# A nanobody against the sigma-G inhibitor Gin

A lysine on a helix of Gin, the inhibitor of sigma-G from Bacillales, lay at the center of the site studied here. Its long side chain offered both a hydrocarbon stem for packing and a charged tip for polar partners. All structures and binding effects described below were computed, and only experiments could confirm them.

Target sequence: MVFCPFCEQGVVCKAKVKRLNKVIFICDECDTVWRTPEINDKVDCEPFDIYMEKYGIRGLWSELEDINRNW

Starting nanobody: QVQLQESGGGLVQAGGSLRLSCTTSGLTGSYFYISWFRQAPGEEREFVGAINWNGSFTDYADSVKGRFTISRDNAKNTFYLQMNSLKTEDTAVYYCAALVYSPLNPYDPPTYWGQGTQVTVSS

Residues are numbered sequentially along each chain, without an antibody numbering scheme. In the starting model, the binder's Tyr33, Phe57 and Leu99 packed against that lysine, Gin's Lys54, and Ser35 hydrogen-bonded to its backbone. Framework residues Phe37 and Phe47 rested on Gin's Tyr55, while the binder's CDR3 loop lay along Pro47, Asp49, Ile50 and Glu53 of the target. Each design was compared with the template, meaning the best sequence up to that point.

## The polar anchors and the helix face

The model suggested that S35T/D59Y/P106R left affinity far lower than before. No reliable pose was obtained. In the template, binder Ser35 had bonded to the Lys54 backbone, Pro106 had rested on Gin's Pro47, and Asp59 had made a salt bridge to Lys22 and a hydrogen bond to Tyr55. Tyrosine cannot form that salt bridge, but any of the substitutions could have contributed.

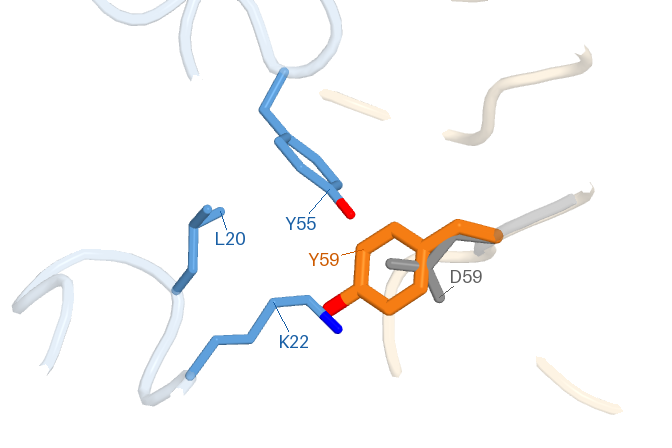
D59Y laid onto the earlier pose near Gin's Leu20, Lys22 and Tyr55, with the old side chain gray, the new one orange and target residues blue. These views use one predicted model apiece and draw its polar contacts as dashes; the description keeps to bonds found in a majority of the models.

The expected effect of Y33P/F57L/T111S was much weaker binding, and the complex could not be modelled with confidence. The design removed both aromatic rings that packed on Gin's Lys54, along with the hydroxyl through which Tyr33 bonded to Glu46. These losses seemed likelier causes than the change at binder Thr111, which had only grazed Glu53.

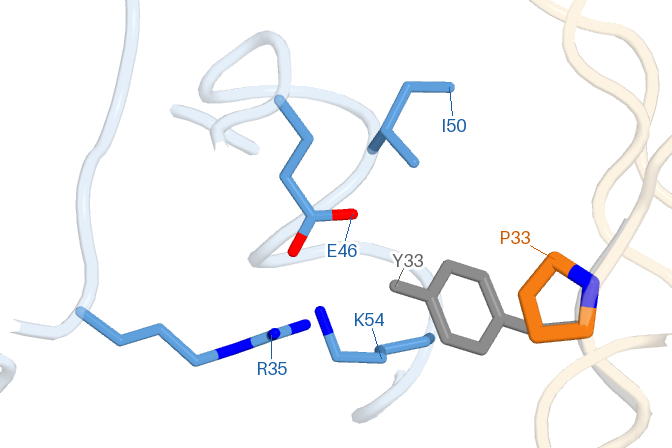
Y33P laid onto the earlier pose near Gin's Arg35, Glu46, Ile50 and Lys54.

## CDR3 beside Asp49

Introducing T58I/Y107R/D108Y increased predicted affinity, and this design became the template. Binder Asp108 had made a backbone hydrogen bond to Gin's Asp49, but had also held a negative charge close to Asp49 and Glu53. Tyr108 only brushed Asp49 and Arg58, so relief of repulsion was a plausible explanation, although no substitution was tested alone. Arg107 scarcely reached Asp49, and position 58 of the binder made no lasting contact before or after.

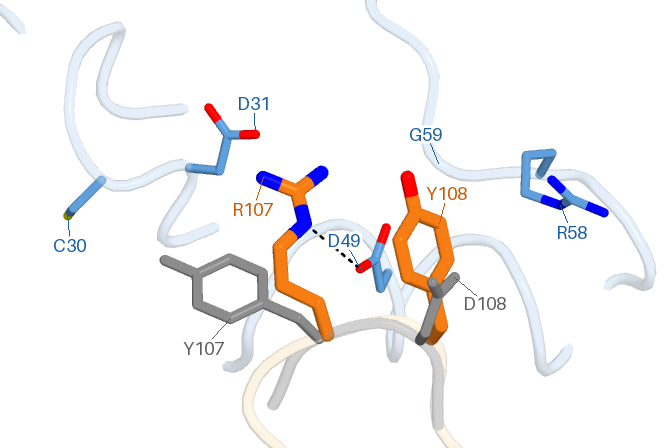
D108Y and Y107R near Gin's Cys30, Asp31, Asp49 and Arg58.

The model suggested that the reversion R107Y raised affinity further, and it was carried forward. The restored tyrosine had no steady partner on Gin, so its effect was probably indirect. Elsewhere, binder Tyr33 gained a hydrogen bond to Arg35, Ser35 packed on Lys54 and Tyr101 on Glu46, while Pro109 left Ile50. The template now carried only T58I/D108Y.

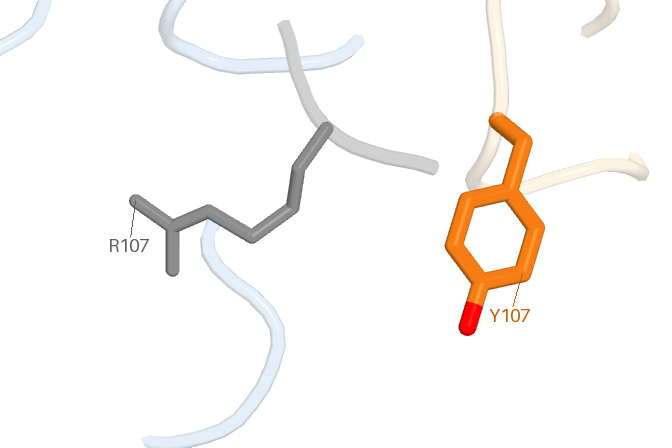
R107Y, with the old binder laid onto the new pose and no target residue close enough to draw.

## Around Lys54 and Ile50

The predicted effect of A50Y was much weaker binding. Where the binder's alanine had just grazed Gin's Lys54, tyrosine hydrogen-bonded to it and packed on both Lys54 and Tyr55. However, binder Ser35 and Phe57 lost their packing on the lysine, and Tyr33 lost its bond to Arg35. The large ring apparently made its contacts at its neighbors' expense.

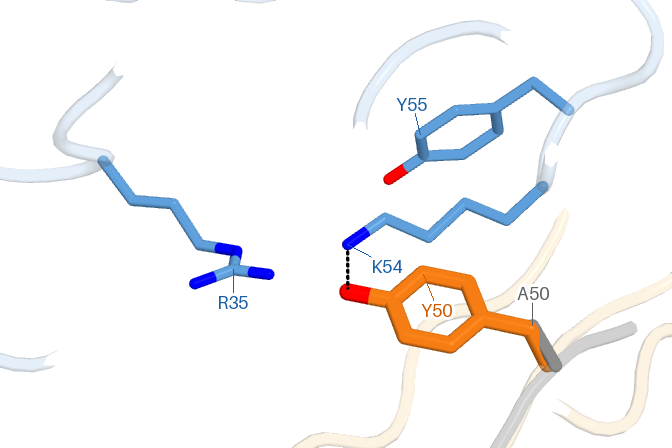
A50Y beside Gin's Arg35, Lys54 and Tyr55.

Introducing Y33R/L99F/Y101L sharply decreased predicted affinity and left no dependable pose. Binder Tyr33 had linked Gin's Arg35 and Glu46, Leu99 had packed on Glu53 and Lys54, and Tyr101 had covered Glu46, Pro47 and Ile50. An arginine near Arg35 and Lys54 might have been repelled, but its effect could not be separated from the altered packing.

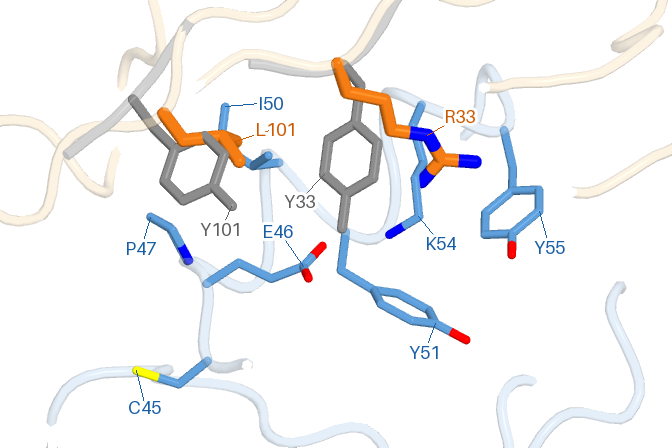
Y33R and Y101L laid onto the earlier pose near Gin's Glu46, Pro47, Ile50 and Lys54.

The model suggested that V100M left affinity about where it was, and the template was kept. Valine and methionine both made only glancing contact with Gin's Ile50, so the longer side chain seemed to find nothing more to grip.

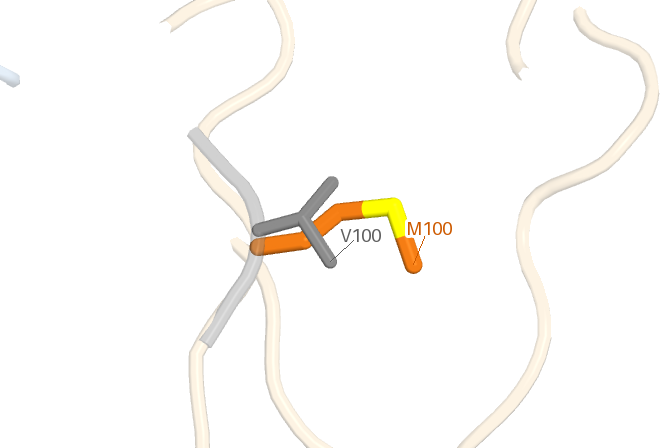
V100M, with no target residue close enough to draw.

The expected result of F57V was much weaker binding. The binder's phenylalanine had packed on both Arg35 and Lys54 of Gin, whereas valine reached only Arg35. Binder Ser35 and Phe47 also lost their packing on Lys54, and Tyr101 left Glu46. New contacts from the CDR3 prolines to Pro47 and Ile50 evidently did not compensate.

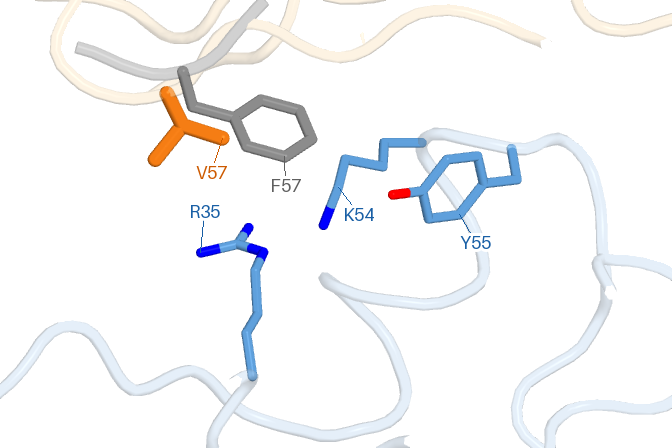
F57V beside Gin's Arg35, Lys54 and Tyr55.

## The length of CDR3 and its neighbors

Introducing L99Y/L104Y/Y108R decreased predicted affinity. Binder Tyr99 kept the leucine's packing and added a hydrogen bond to the Glu53 backbone, while Tyr104 still rested on Gin's Phe6. Arg108 formed a salt bridge with Asp49 but gave up the tyrosine's packing on Pro47 and Asp49. Ser35 also lost its packing on Lys54, and Thr111 its bond to Glu53. The new polar contacts apparently did not repay these losses.

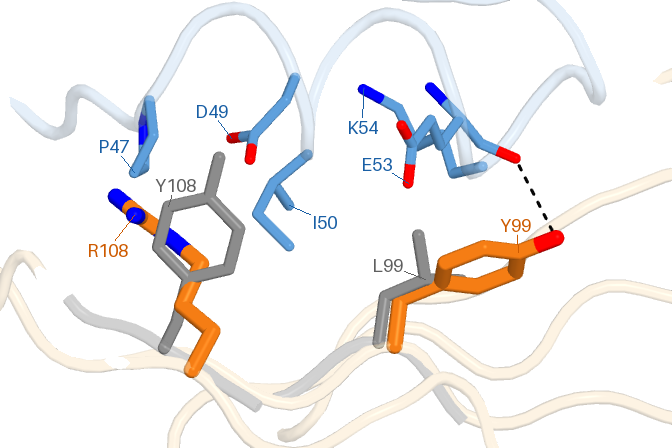
Y108R and L99Y near Gin's Pro47, Asp49, Ile50, Glu53 and Lys54.

The model suggested that P103T lowered affinity. Neither side chain made steady contact with Gin, yet binder Tyr33 lost its bond to Arg35, and Ser35 and Phe47 stopped packing on Lys54. Proline restricts backbone rotation, so it may have held CDR3 in a shape that seated the whole binder.

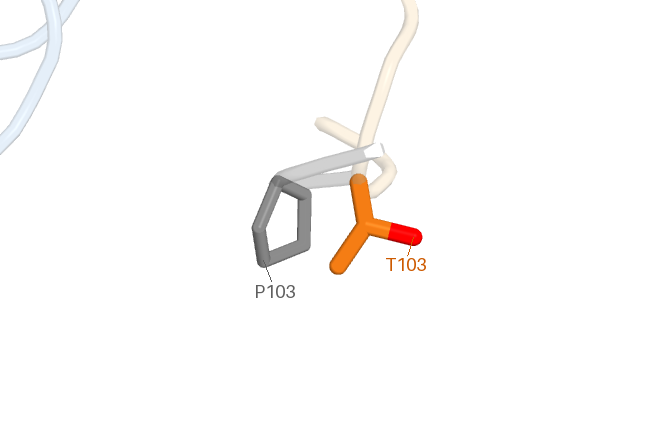
P103T, with the old binder laid onto the new pose and no target residue close enough to draw.

With Y108W, binding was expected to be neither stronger nor weaker, and tyrosine was retained. Tryptophan covered the same Pro47, Asp49 and Ile50 of Gin without the hydrogen bond to Asp49. This suggested that a broad aromatic surface could serve here even without that bond.

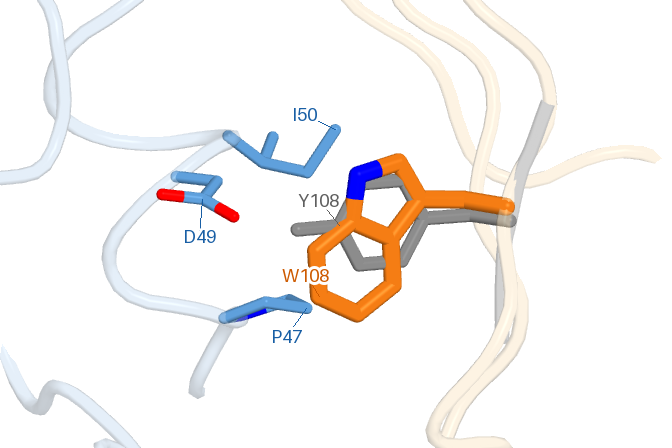
Y108W against Gin's Pro47, Asp49 and Ile50.

Introducing A50G greatly decreased predicted affinity. The slight contact with Gin's Lys54 disappeared, the pose shifted, and binder Tyr33 lost its hydrogen bonds to Arg35 and Glu46. Since tyrosine had also fared badly here, alanine's methyl group seemed to be the right size to support its neighbors without crowding them. Glycine may also have loosened the backbone.

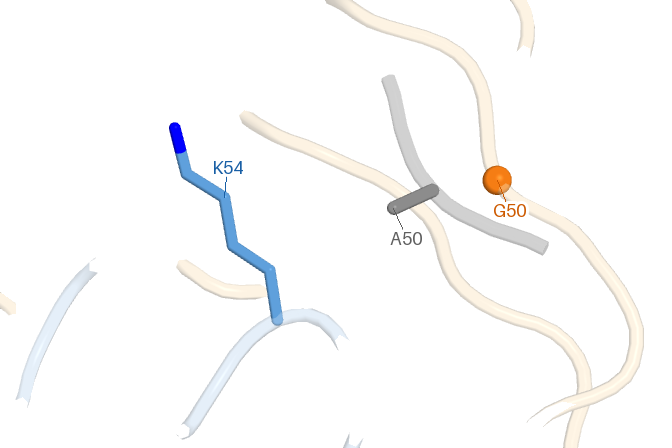
A50G beside Gin's Lys54.

The model suggested that L104S left affinity lower than before. The binder's leucine had packed on Gin's Phe6, a hydrophobic contact that the small, polar serine did not maintain. Packing around Lys54 and Glu46 also thinned, although the CDR3 prolines gained contact with Pro47 and Ile50. Leu104 thus appeared to secure an edge of the interface.

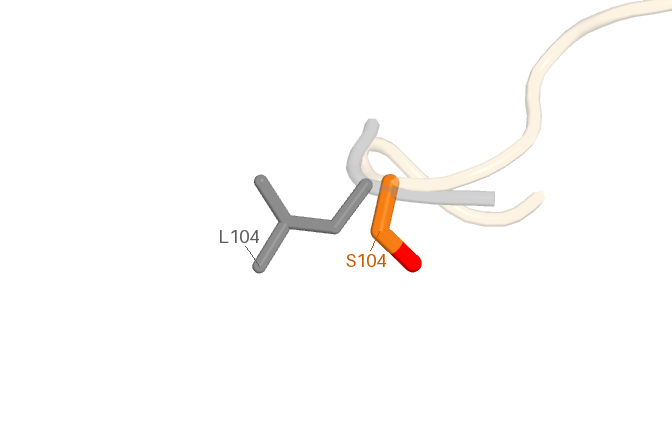
L104S, with the old binder laid onto the new pose and no target residue close enough to draw.

## The aromatic rim and the center of the site

The predicted effect of D59S/Y101N/Y108R was much weaker binding, with no trustworthy pose. The design removed the binder's charged partner for Gin's Lys22 together with both rings that covered Pro47 and Ile50. Arg108 had been compatible with a bound pose in an earlier design, so it was unlikely to explain the result by itself.

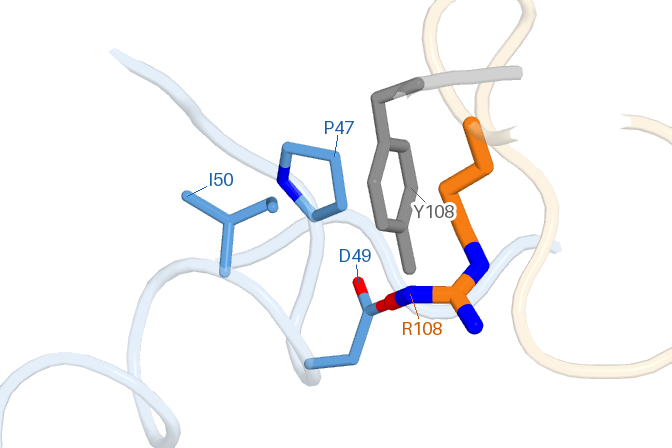
Y108R near Gin's Pro47, Asp49 and Ile50.

Introducing F57L on its own markedly decreased predicted affinity. Like valine, leucine kept contact with Gin's Arg35 but lost Lys54. Binder Tyr33, Ser35 and Tyr101 also lost contacts, despite gains along CDR3. That both aliphatic replacements behaved alike suggested that the reach and flat face of phenylalanine were needed to span the two basic side chains.

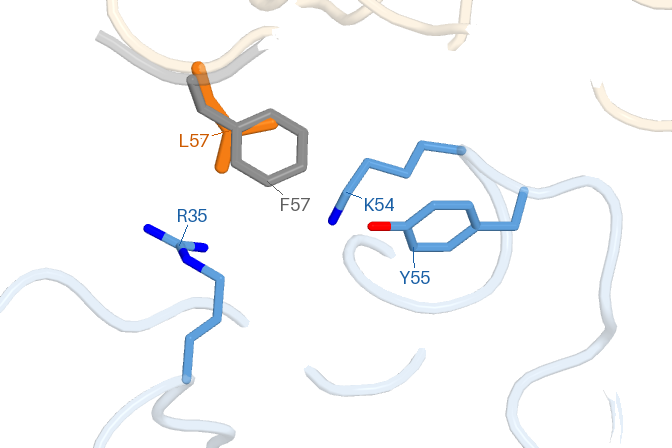
F57L beside Gin's Arg35, Lys54 and Tyr55.

The model suggested that Y33W/L99T/Y108H left affinity far lower, and the pose shifted. Binder Trp33 still bonded to Gin's Glu46 and packed on Lys54, but lost Arg35 and Ile50. The shorter Thr99 hardly reached Glu53 or Lys54, and His108 hydrogen-bonded to Asp49 and Arg58 without the tyrosine's packing. Each substitution gave up packing, so none could be singled out.

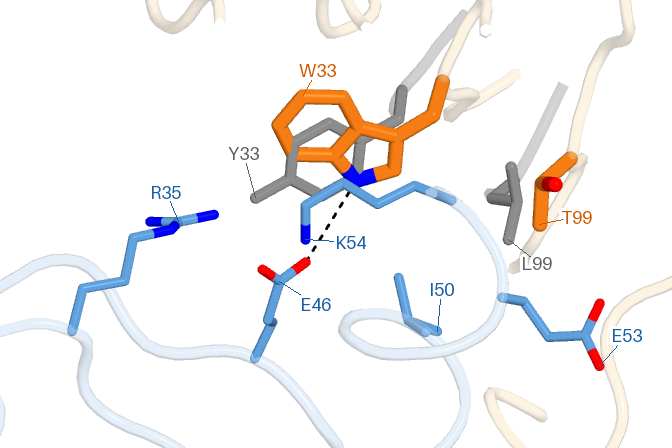
Y33W and L99T near Gin's Arg35, Glu46, Ile50, Glu53 and Lys54.

The expected result of Y33W/S35G/L99F was much weaker binding, and the binder could not be placed with confidence. All of the replaced residues had packed on Gin's Lys54. Enlarging two while removing the side chain of the other may have spoiled the close fit around the lysine.

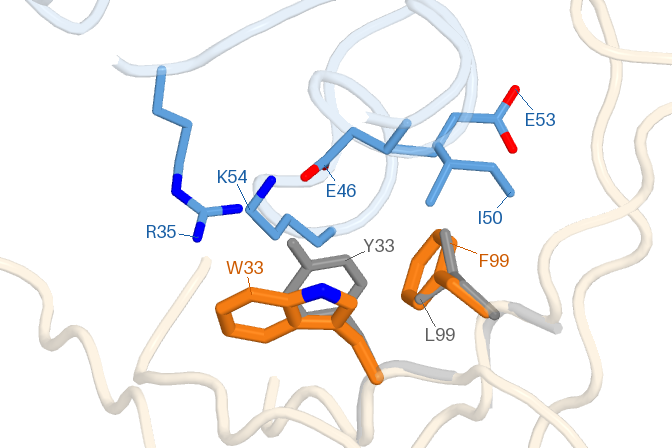
Y33W and L99F laid onto the earlier pose near Gin's Arg35, Glu46, Ile50, Glu53 and Lys54.

Introducing Y33R/S35T/Y108L caused a large drop in predicted affinity, again without a reliable pose. The design replaced the binder tyrosines that bonded to Gin's Arg35, Glu46 and Asp49, and added a methyl group beside the Lys54 backbone. Lost ring packing, charge repulsion and crowding were all possible causes.

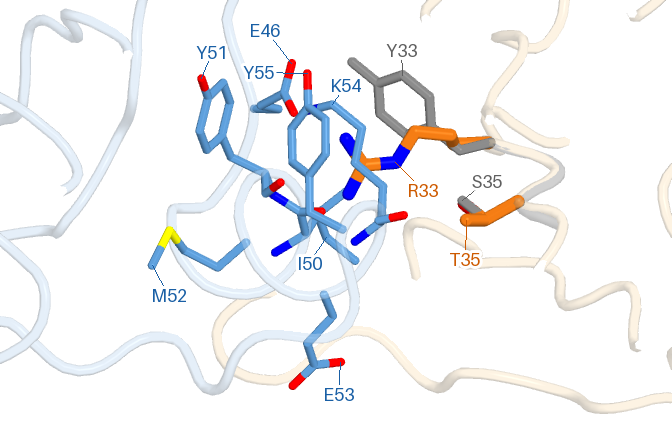
Y33R and S35T laid onto the earlier pose near Gin's Glu46, Ile50, Lys54 and Tyr55.

The model suggested that P103D lowered affinity. Aspartate found no steady partner on Gin, and the same contacts with Arg35 and Lys54 were lost as with threonine. Similar results from a neutral and a charged replacement pointed to the loss of proline, and perhaps of loop shape, as the cause.

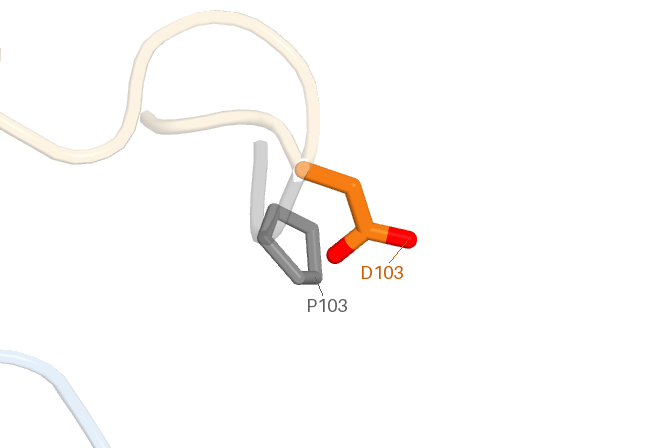
P103D, with the old binder laid onto the new pose and no target residue close enough to draw.

## What Gin wants from a binder

The best design overall carried T58I/D108Y. Its interface was modelled with confidence, and it was predicted to bind far better than the starting nanobody.

Final nanobody: QVQLQESGGGLVQAGGSLRLSCTTSGLTGSYFYISWFRQAPGEEREFVGAINWNGSFIDYADSVKGRFTISRDNAKNTFYLQMNSLKTEDTAVYYCAALVYSPLNPYYPPTYWGQGTQVTVSS

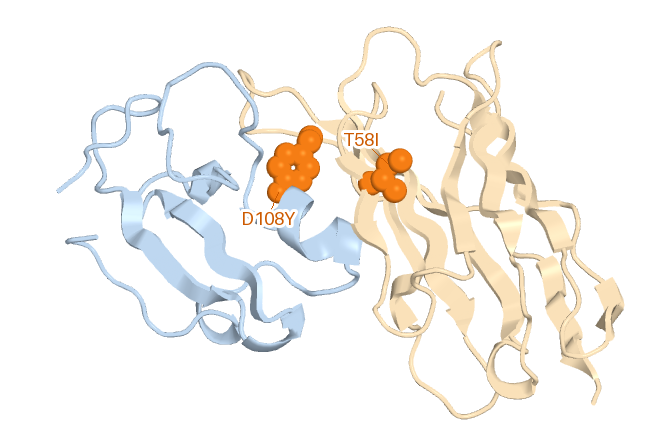
The final complex, with Gin pale blue, the binder pale orange and the side chains that differ from the start shown as orange spheres.

The predictions favored a close enclosure of Gin's Lys54. On the binder, this meant phenylalanine at 57, alanine at 50, leucine at 99, serine at 35 for the backbone hydrogen bond, and tyrosine at 33 to link Arg35 and Glu46. Framework Phe37 and Phe47 covered Gin's Tyr55, and Asp59 supplied a negative charge for Lys22. Positions 57 and 50 had the clearest evidence, since 33, 35, 59, 99 and 101 were changed only in combinations.

Along CDR3, the predictions favored aromatic rings over Gin's Pro47 and Ile50, with tyrosine at binder position 101 and tyrosine or tryptophan at 108. They also favored a hydrophobic residue at 104 for Gin's Phe6, proline at 103, and tyrosine over arginine at 107, while position 100 tolerated methionine. Ile58 made no steady contact, and its contribution remained unresolved.

The changes to avoid, on these predictions, were aliphatic residues at binder position 57, glycine or a bulky ring at 50, replacement of Pro103, and probably a negative charge near Gin's Asp49 and Glu53. Designs that gained a hydrogen bond or salt bridge while losing packing on Lys54 were consistently predicted to bind more weakly.